Client: The target is the Tn5 transposase dimerisation domain-containing protein from Paenibacillus. Its site is largely helical, mixing lysines, arginines and a glutamate with hydrophobic side chains. How does an antibody Fv satisfy those charges while covering the greasy surface?

The target sequence is: MYSIIAIEILSLTYLARETPDASCALFFKQEEWQVLHRIANRTTVVPDVSPTIHEAVACLAKLGGFLGRKSDGEPGVKVIWKGLRELRIVFENWHSI

The starting Fv is: VH: EVQLVQSGAEVKKPGESLKISCKGSGYTFTDYDIHWVRQAPGQRLEWMGSIDADDGEIAYNQKFKDRFVFSLDTSVSTAYLQISSLKAEDTAVYYCARGVVSFMDYWGQGTTVTVSS VL: DIQMTQSPSSVSASVGDRVTITCSASQGLDYGLNWYQQKPGKAPKLLIYHDFIRQSGVPSRFSGSGSGTDFTLTISSLQPEDFATYYCQYRYDNTFTFGGGTKLEIK

Backbone model:
Amino acid sequence: MYSIIAIEILSLTYLARETPDASCALFFKQEEWQVLHRIANRTTVVPDVSPTIHEAVACLAKLGGFLGRKSDGEPGVKVIWKGLRELRIVFENWHSI
Amino acid sequence: EVQLVQSGAEVKKPGESLKISCKGSGYTFTDYDIHWVRQAPGQRLEWMGSIDADDGEIAYNQKFKDRFVFSLDTSVSTAYLQISSLKAEDTAVYYCARGVVSFMDYWGQGTTVTVSS
Amino acid sequence: DIQMTQSPSSVSASVGDRVTITCSASQGLDYGLNWYQQKPGKAPKLLIYHDFIRQSGVPSRFSGSGSGTDFTLTISSLQPEDFATYYCQYRYDNTFTFGGGTKLEIK
């Protein structure tokens, strides 16, 4: 049950470290990263181009409860997992018109 | 289906203690927080605190740091609220709720506690 | 500490009316604002989370909006089953706070 989620989280955290400027579209469909951007930044405006993996992981970490203090380093796997779980709950309830 | 089922109503005297249970089913219990919310008769909802069902980390509303203890038994997917040295002002309905990150999506039915002489 | 003012404290309305309930925060919030419905003798039920997302099973007549410090819950056409008390709720840091509630009554 958790193996798909665990692989996805490990891939995202690894790629955020190794290739932070790559497009998040490698892992998220357009609707998914648009929703992520909107709820993490509390905005109705979406970017014209897909966010980078670094930006998408930062949005997931924020949804997962990470305060983002720079002196505290980077968000951990648990926070990113919580953010991904929250995005999936949102997506189950998403009714875009 | 996600459910939170709480233990039944309690009638107690001042100075006694009680322990309310909240059993989760239909989801992976350790993936979510459990929140405790109090509602005195005719009053607003009041957040008491939460416990992370994975690592047992507790966040308290400072008002409830004394006499109120949160605990878990993850082997039976159950959270507990223990109240000691009961006072008449503890008369209320106590809810548990499943916490995601910033909201509570499923709620128990509530446990009515009456503290009277 | 964030102060949250929910208004009005009560409102009387008729079936079919449009009703608006407001929460105002003393400062900007880190997370989205959430709305709950509570009927007498029942547990609260999540309606809206992340400012505007409807929970599964919540009718489309319920909508949330707002940003910064001012947030609204709107019921576009009031139904008999909508008479209840409504609470906003937010998270600040690791603490959660409910608004004072708005009781919606039949006129």

Consultant: It begins with VH aspartates facing target Lys78 and Lys82, VH CDR3 over target Glu86, and VL CDR2 against target Val90 and Trp94. Every structure and outcome here is computed, and none is measured. Numbering is sequential along each chain, and each round is compared with the parent sequence, the best design so far.

Client: What happens with VH aspartate 31 to glycine and VL isoleucine 53 to valine?

Consultant: Predicted affinity is about the same, so neither is kept. VH Gly31 loses contact with target Trp81 but retains the backbone hydrogen bond to Arg85, which needs no side chain. The smaller VL Val53 still reaches target Val90 and Trp94.

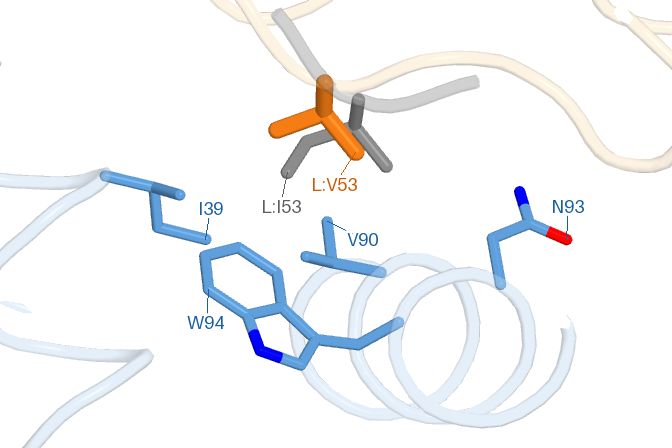
VL isoleucine 53 to valine near target Val90 and Trp94, with the old side chain gray, the new one orange and target residues blue. In every panel, a dashed line is a polar contact in that particular model; some don't hold up in repeat predictions, and the text doesn't count them.

Client: And VL phenylalanine 52 to histidine, with VL arginine 54 to serine?

Consultant: The pair is predicted to be tolerated, without gain, and the parent sequence stays. VL His52 only grazes target Trp94, where phenylalanine rests against it, and VL Gln55 loses its hydrogen bond to target Asn93. Position 54 is marginal with either residue.

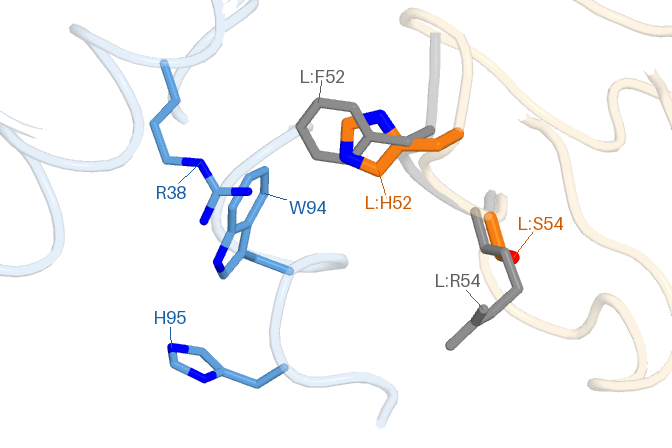
VL phenylalanine 52 to histidine and arginine 54 to serine, with target Arg38, Trp94 and His95.

Client: What about VH serine 102 to tyrosine?

Consultant: This is a better predicted binder and becomes the parent sequence. Serine merely brushes target Glu86, whereas tyrosine lies against Lys62 and Leu63 and hydrogen-bonds to the backbone of Lys62 and Gly65. A long ring tipped with a hydroxyl probably suits this spot because it covers nonpolar surface while reaching exposed backbone.

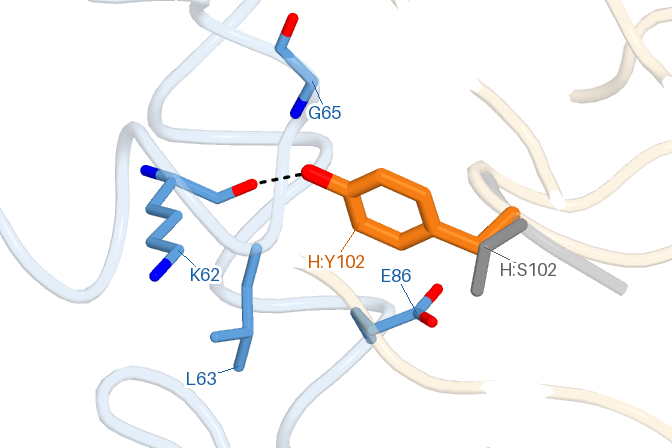
VH serine 102 to tyrosine, with target Lys62, Leu63, Gly65 and Glu86.

Client: How do VH valine 100 to tyrosine and VL arginine 54 to threonine fare?

Consultant: They come out ahead in the prediction, and both are carried forward. In this parent sequence VH Val100 touches only target Ile89; tyrosine spans Arg85, Glu86 and Ile89. VL position 54 gives up a hydrogen bond to the target Ser96 backbone, and VH Tyr102 loses its bond to Gly65. The wider coverage plausibly outweighs those losses, though neither substitution can be credited alone.

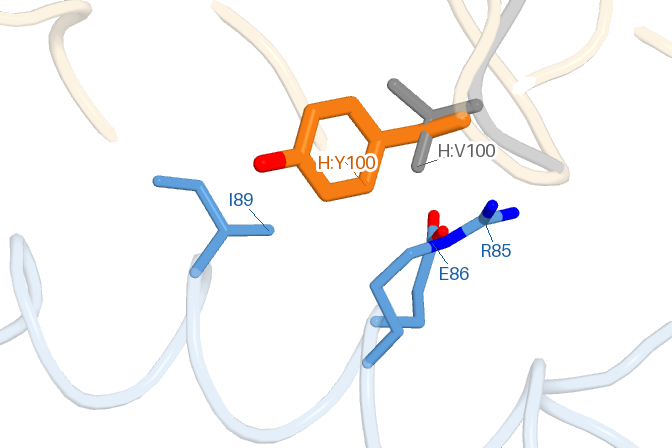
VH valine 100 to tyrosine, with target Arg85, Glu86 and Ile89.

Client: Suppose VH tyrosine 100 goes to phenylalanine.

Consultant: Predicted affinity is lower, so tyrosine stays. Phenylalanine meets the same three target residues, while nearby VL contacts shift. The hydroxyl may suit the charged surroundings, but it has no identified hydrogen bond, and the contacts do not really explain the drop.

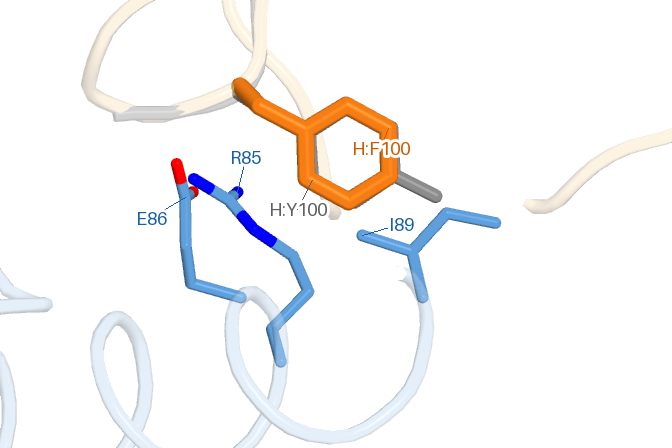
VH tyrosine 100 to phenylalanine, with target Arg85, Glu86 and Ile89.

Client: What about VH tyrosine 102 to proline, with VL leucine 29 to histidine?

Consultant: That is a far poorer predicted binder, and it is dropped. VH Pro102 touches target Glu86 but abandons Leu63 and the hydrogen bond to Lys62. VL position 29 loses its backbone bond to target Arg42, and VH Val101 loses its own to Glu86. Proline may also distort the loop, although either substitution could contribute.

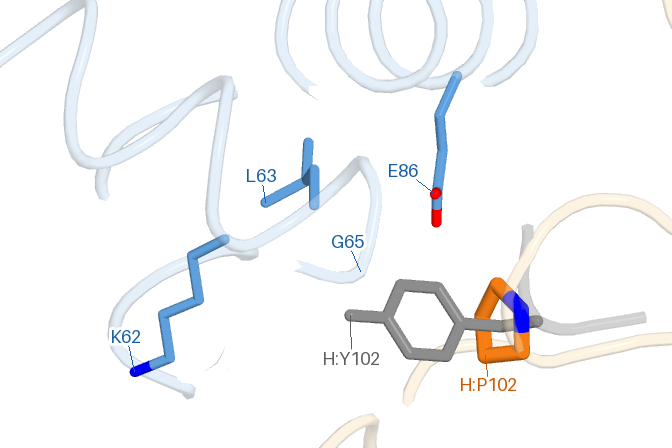
VH tyrosine 102 to proline, with target Lys62, Leu63, Gly65 and Glu86.

Client: And VH tyrosine 100 to arginine, with VL asparagine 94 to aspartate?

Consultant: Predicted binding is essentially unchanged, as is the parent sequence. VH Arg100 forms a salt bridge with target Glu86 and still covers Ile89, perhaps offsetting the lost Arg85 contact and VH Val101's lost bond to Glu86. VL position 94 has no lasting target contact either way.

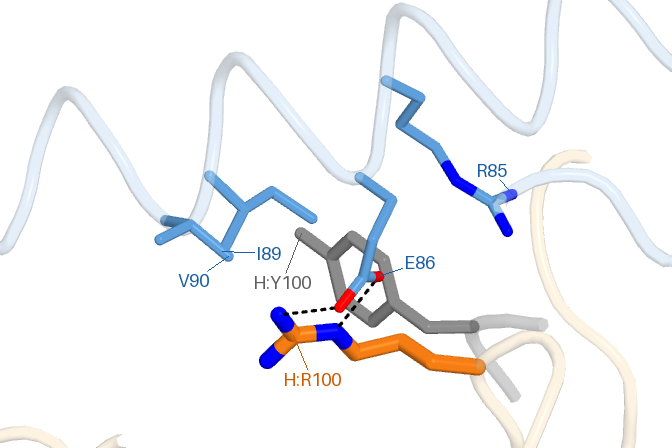
VH tyrosine 100 to arginine, with target Arg85, Glu86, Ile89 and Val90.

Client: How about VH valine 101 to threonine and VL tyrosine 31 to threonine?

Consultant: Together they are predicted to improve binding, and both join the parent sequence. Threonine is shaped like valine, so VH Thr101 still fits against target Leu63 and Gly64, while adding hydrogen bonds to the Leu63 backbone and to Glu86. VL Thr31 keeps a backbone bond to target Arg42 and loses contact with Lys62, which now forms a salt bridge with VL Asp30. Either substitution, or both, may underlie the gain.

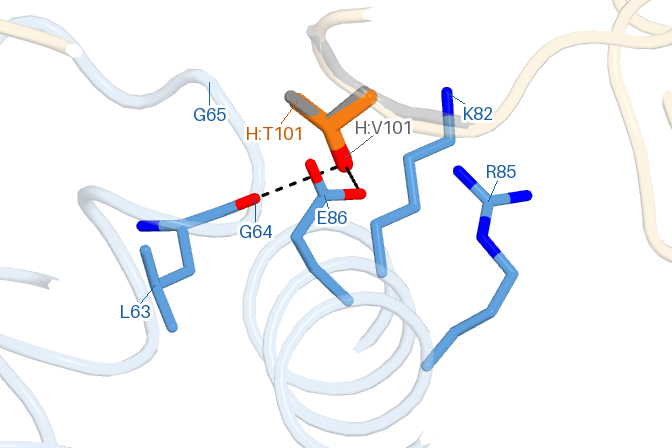
VH valine 101 to threonine, with target Leu63, Gly64 and Glu86.

Client: What follows from VH tyrosine 102 to isoleucine and VL leucine 29 to methionine?

Consultant: Predicted affinity is much lower, so neither is retained. VH Ile102 touches target Glu86 but loses Leu63 and the hydrogen bonds to Lys62 and Glu86. VL Met29 loses the backbone bond to target Arg42. Like proline, isoleucine lacks tyrosine's reach and hydroxyl, but both accompany a change at VL 29, so the blame cannot be separated.

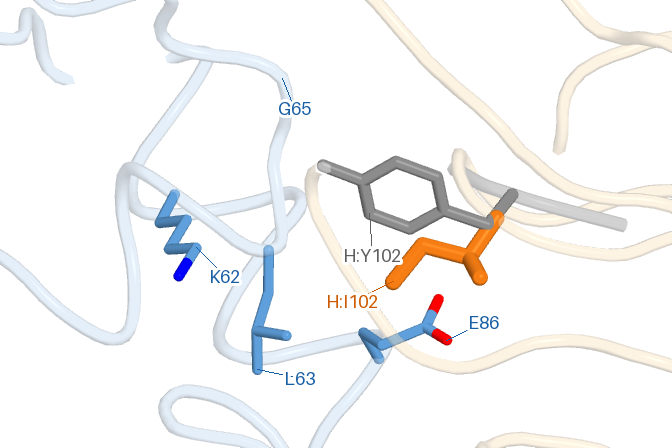
VH tyrosine 102 to isoleucine, with target Lys62, Leu63, Gly65 and Glu86.

Client: And VH tyrosine 100 to glutamate, with VL phenylalanine 52 to histidine?

Consultant: This pair falls far behind in the prediction and is discarded. VH Glu100 forms a salt bridge with target Arg85 but sits close to Glu86, where like charges probably repel. VL His52 scarcely reaches the target, whereas phenylalanine now covers Ile39, Trp94 and Ile97. Histidine may therefore cost more here than it did earlier.

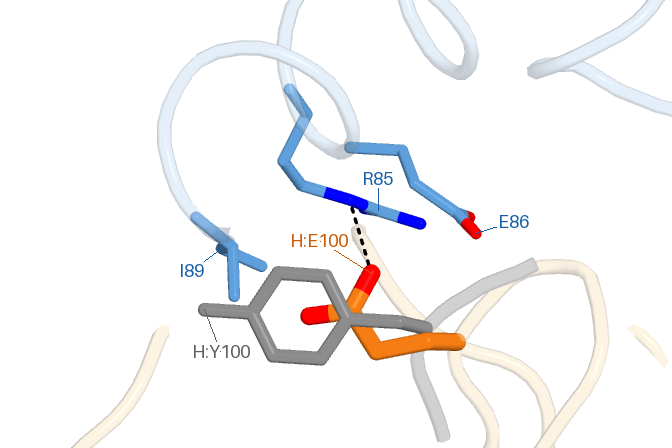
VH tyrosine 100 to glutamate, with target Arg85, Glu86 and Ile89.

Client: What about VH threonine 101 to serine and VL tyrosine 49 to arginine?

Consultant: They are predicted to be severely damaging, and the parent sequence stands. VH Ser101 keeps the bond to the target Leu63 backbone but loses its snug fit and its bonds to Glu86, suggesting that threonine's methyl helps seat it. VL Arg49 gains a salt bridge with Glu86, yet gives up tyrosine's cover of target Ile89 and Val90 and its hydrogen bonds to Asn93 and the Ile89 backbone.

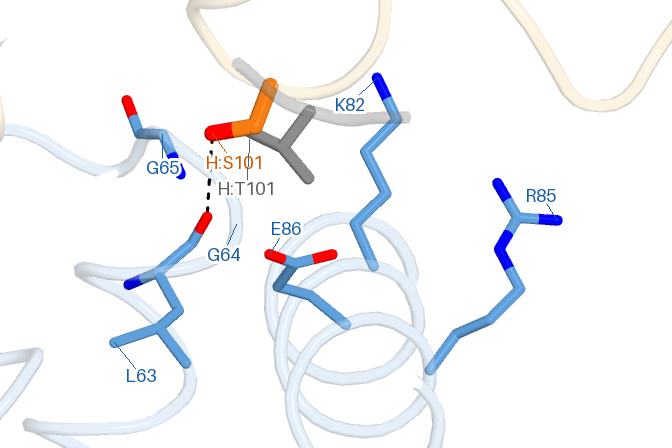
VH threonine 101 to serine, with target Leu63, Gly64 and Glu86.

Client: And VL tyrosine 49 to glutamine, with VL threonine 54 to valine?

Consultant: These are predicted to impair binding and are left out. VL Gln49 only skims target Ile89, Val90 and Asn93, losing tyrosine's hydrogen bonds. Position 54 remains peripheral, so losing the framework tyrosine is the likelier cause.

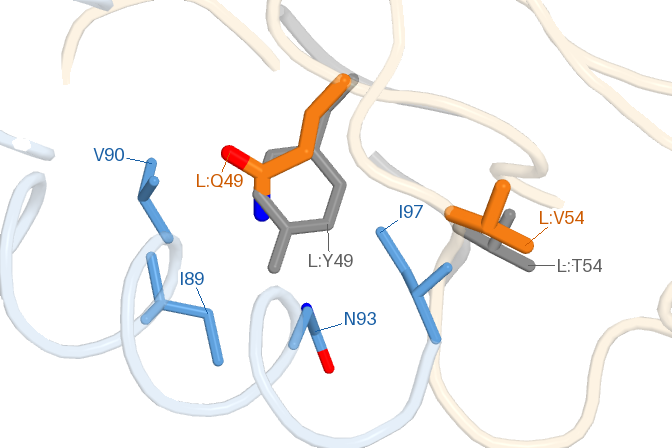
VL tyrosine 49 to glutamine and threonine 54 to valine, with target Ile89, Val90, Asn93 and Ile97.

Client: What does VH aspartate 31 to tyrosine do?

Consultant: It is neutral in the prediction, so aspartate remains. Both residues touch target Trp81 and bond to Arg85 through their backbone; the ring finds no new partner.

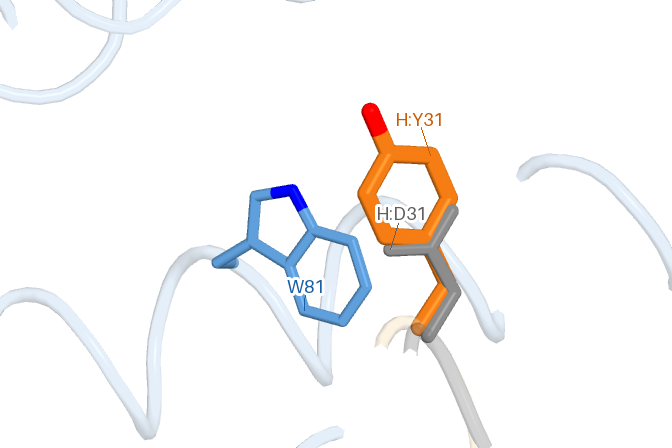
VH aspartate 31 to tyrosine, beside target Trp81.

Client: How about VL histidine 50 to asparagine and VL aspartate 93 to tyrosine?

Consultant: The result is a poorer predicted binder and is not adopted. VL Asn50 keeps target Ile39 but loses Val90 and the hydrogen bond to Glu86. VL Tyr93 extends from target Leu67 to Arg69, apparently without compensating, though the two effects are not isolated.

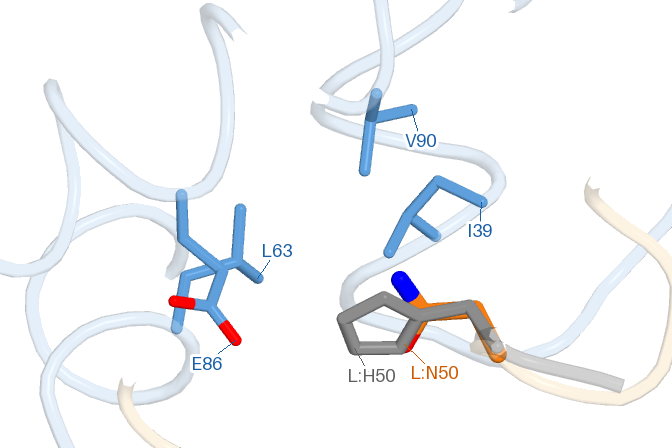
VL histidine 50 to asparagine, with target Ile39, Leu63, Glu86 and Val90.

Client: And VH aspartate 31 to glutamate?

Consultant: Predicted affinity hardly moves, and the parent sequence is kept. The target Trp81 contact and backbone bond to Arg85 persist. Taken with glycine and tyrosine, this suggests that the side chain matters little here.

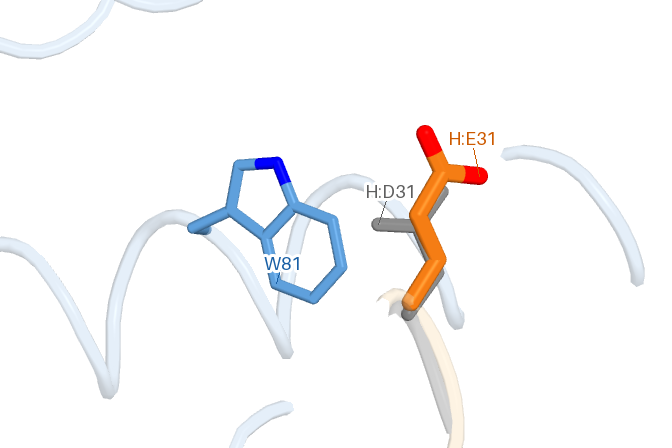
VH aspartate 31 to glutamate, beside target Trp81.

Client: Which design is best overall?

Consultant: The one carrying VH Tyr100, Thr101 and Tyr102 with VL Thr31 and Thr54. It is a far better predicted binder than the start, with a confidently modelled interface.

Its sequence is: VH: EVQLVQSGAEVKKPGESLKISCKGSGYTFTDYDIHWVRQAPGQRLEWMGSIDADDGEIAYNQKFKDRFVFSLDTSVSTAYLQISSLKAEDTAVYYCARGYTYFMDYWGQGTTVTVSS VL: DIQMTQSPSSVSASVGDRVTITCSASQGLDTGLNWYQQKPGKAPKLLIYHDFITQSGVPSRFSGSGSGTDFTLTISSLQPEDFATYYCQYRYDNTFTFGGGTKLEIK

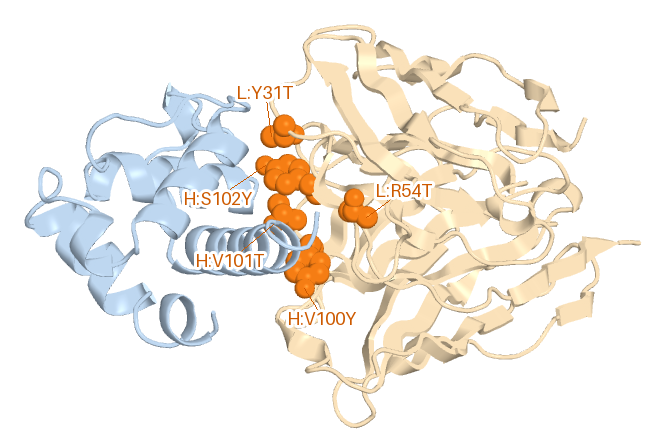
The final complex, with the target pale blue, the binder pale orange and side chains that differ from the start as orange spheres.

Client: So what does this target want?

Consultant: The predictions favor a VH CDR3 that combines close packing with hydrogen bonding: tyrosine at 100 across target Arg85, Glu86 and Ile89, threonine at 101 between Leu63 and Glu86, and tyrosine at 102 reaching the Lys62 backbone. In VL, they favor Tyr49 along target Ile89 and Asn93, His50 bonding to Glu86, and hydrophobic residues at 52 and 53 against Trp94. VH Asp52 and Asp55 and VL Asp30 and Asp51 pair with the target's positive charges, though none is varied. VH 31 is permissive.

At VH 100, the predictions disfavor phenylalanine and probably an acid beside target Glu86. They also caution, from paired substitutions, against shrinking VH Thr101 or replacing VH Tyr102 or VL Leu29, Tyr49 and His50. A new salt bridge alone does not ensure better predicted binding.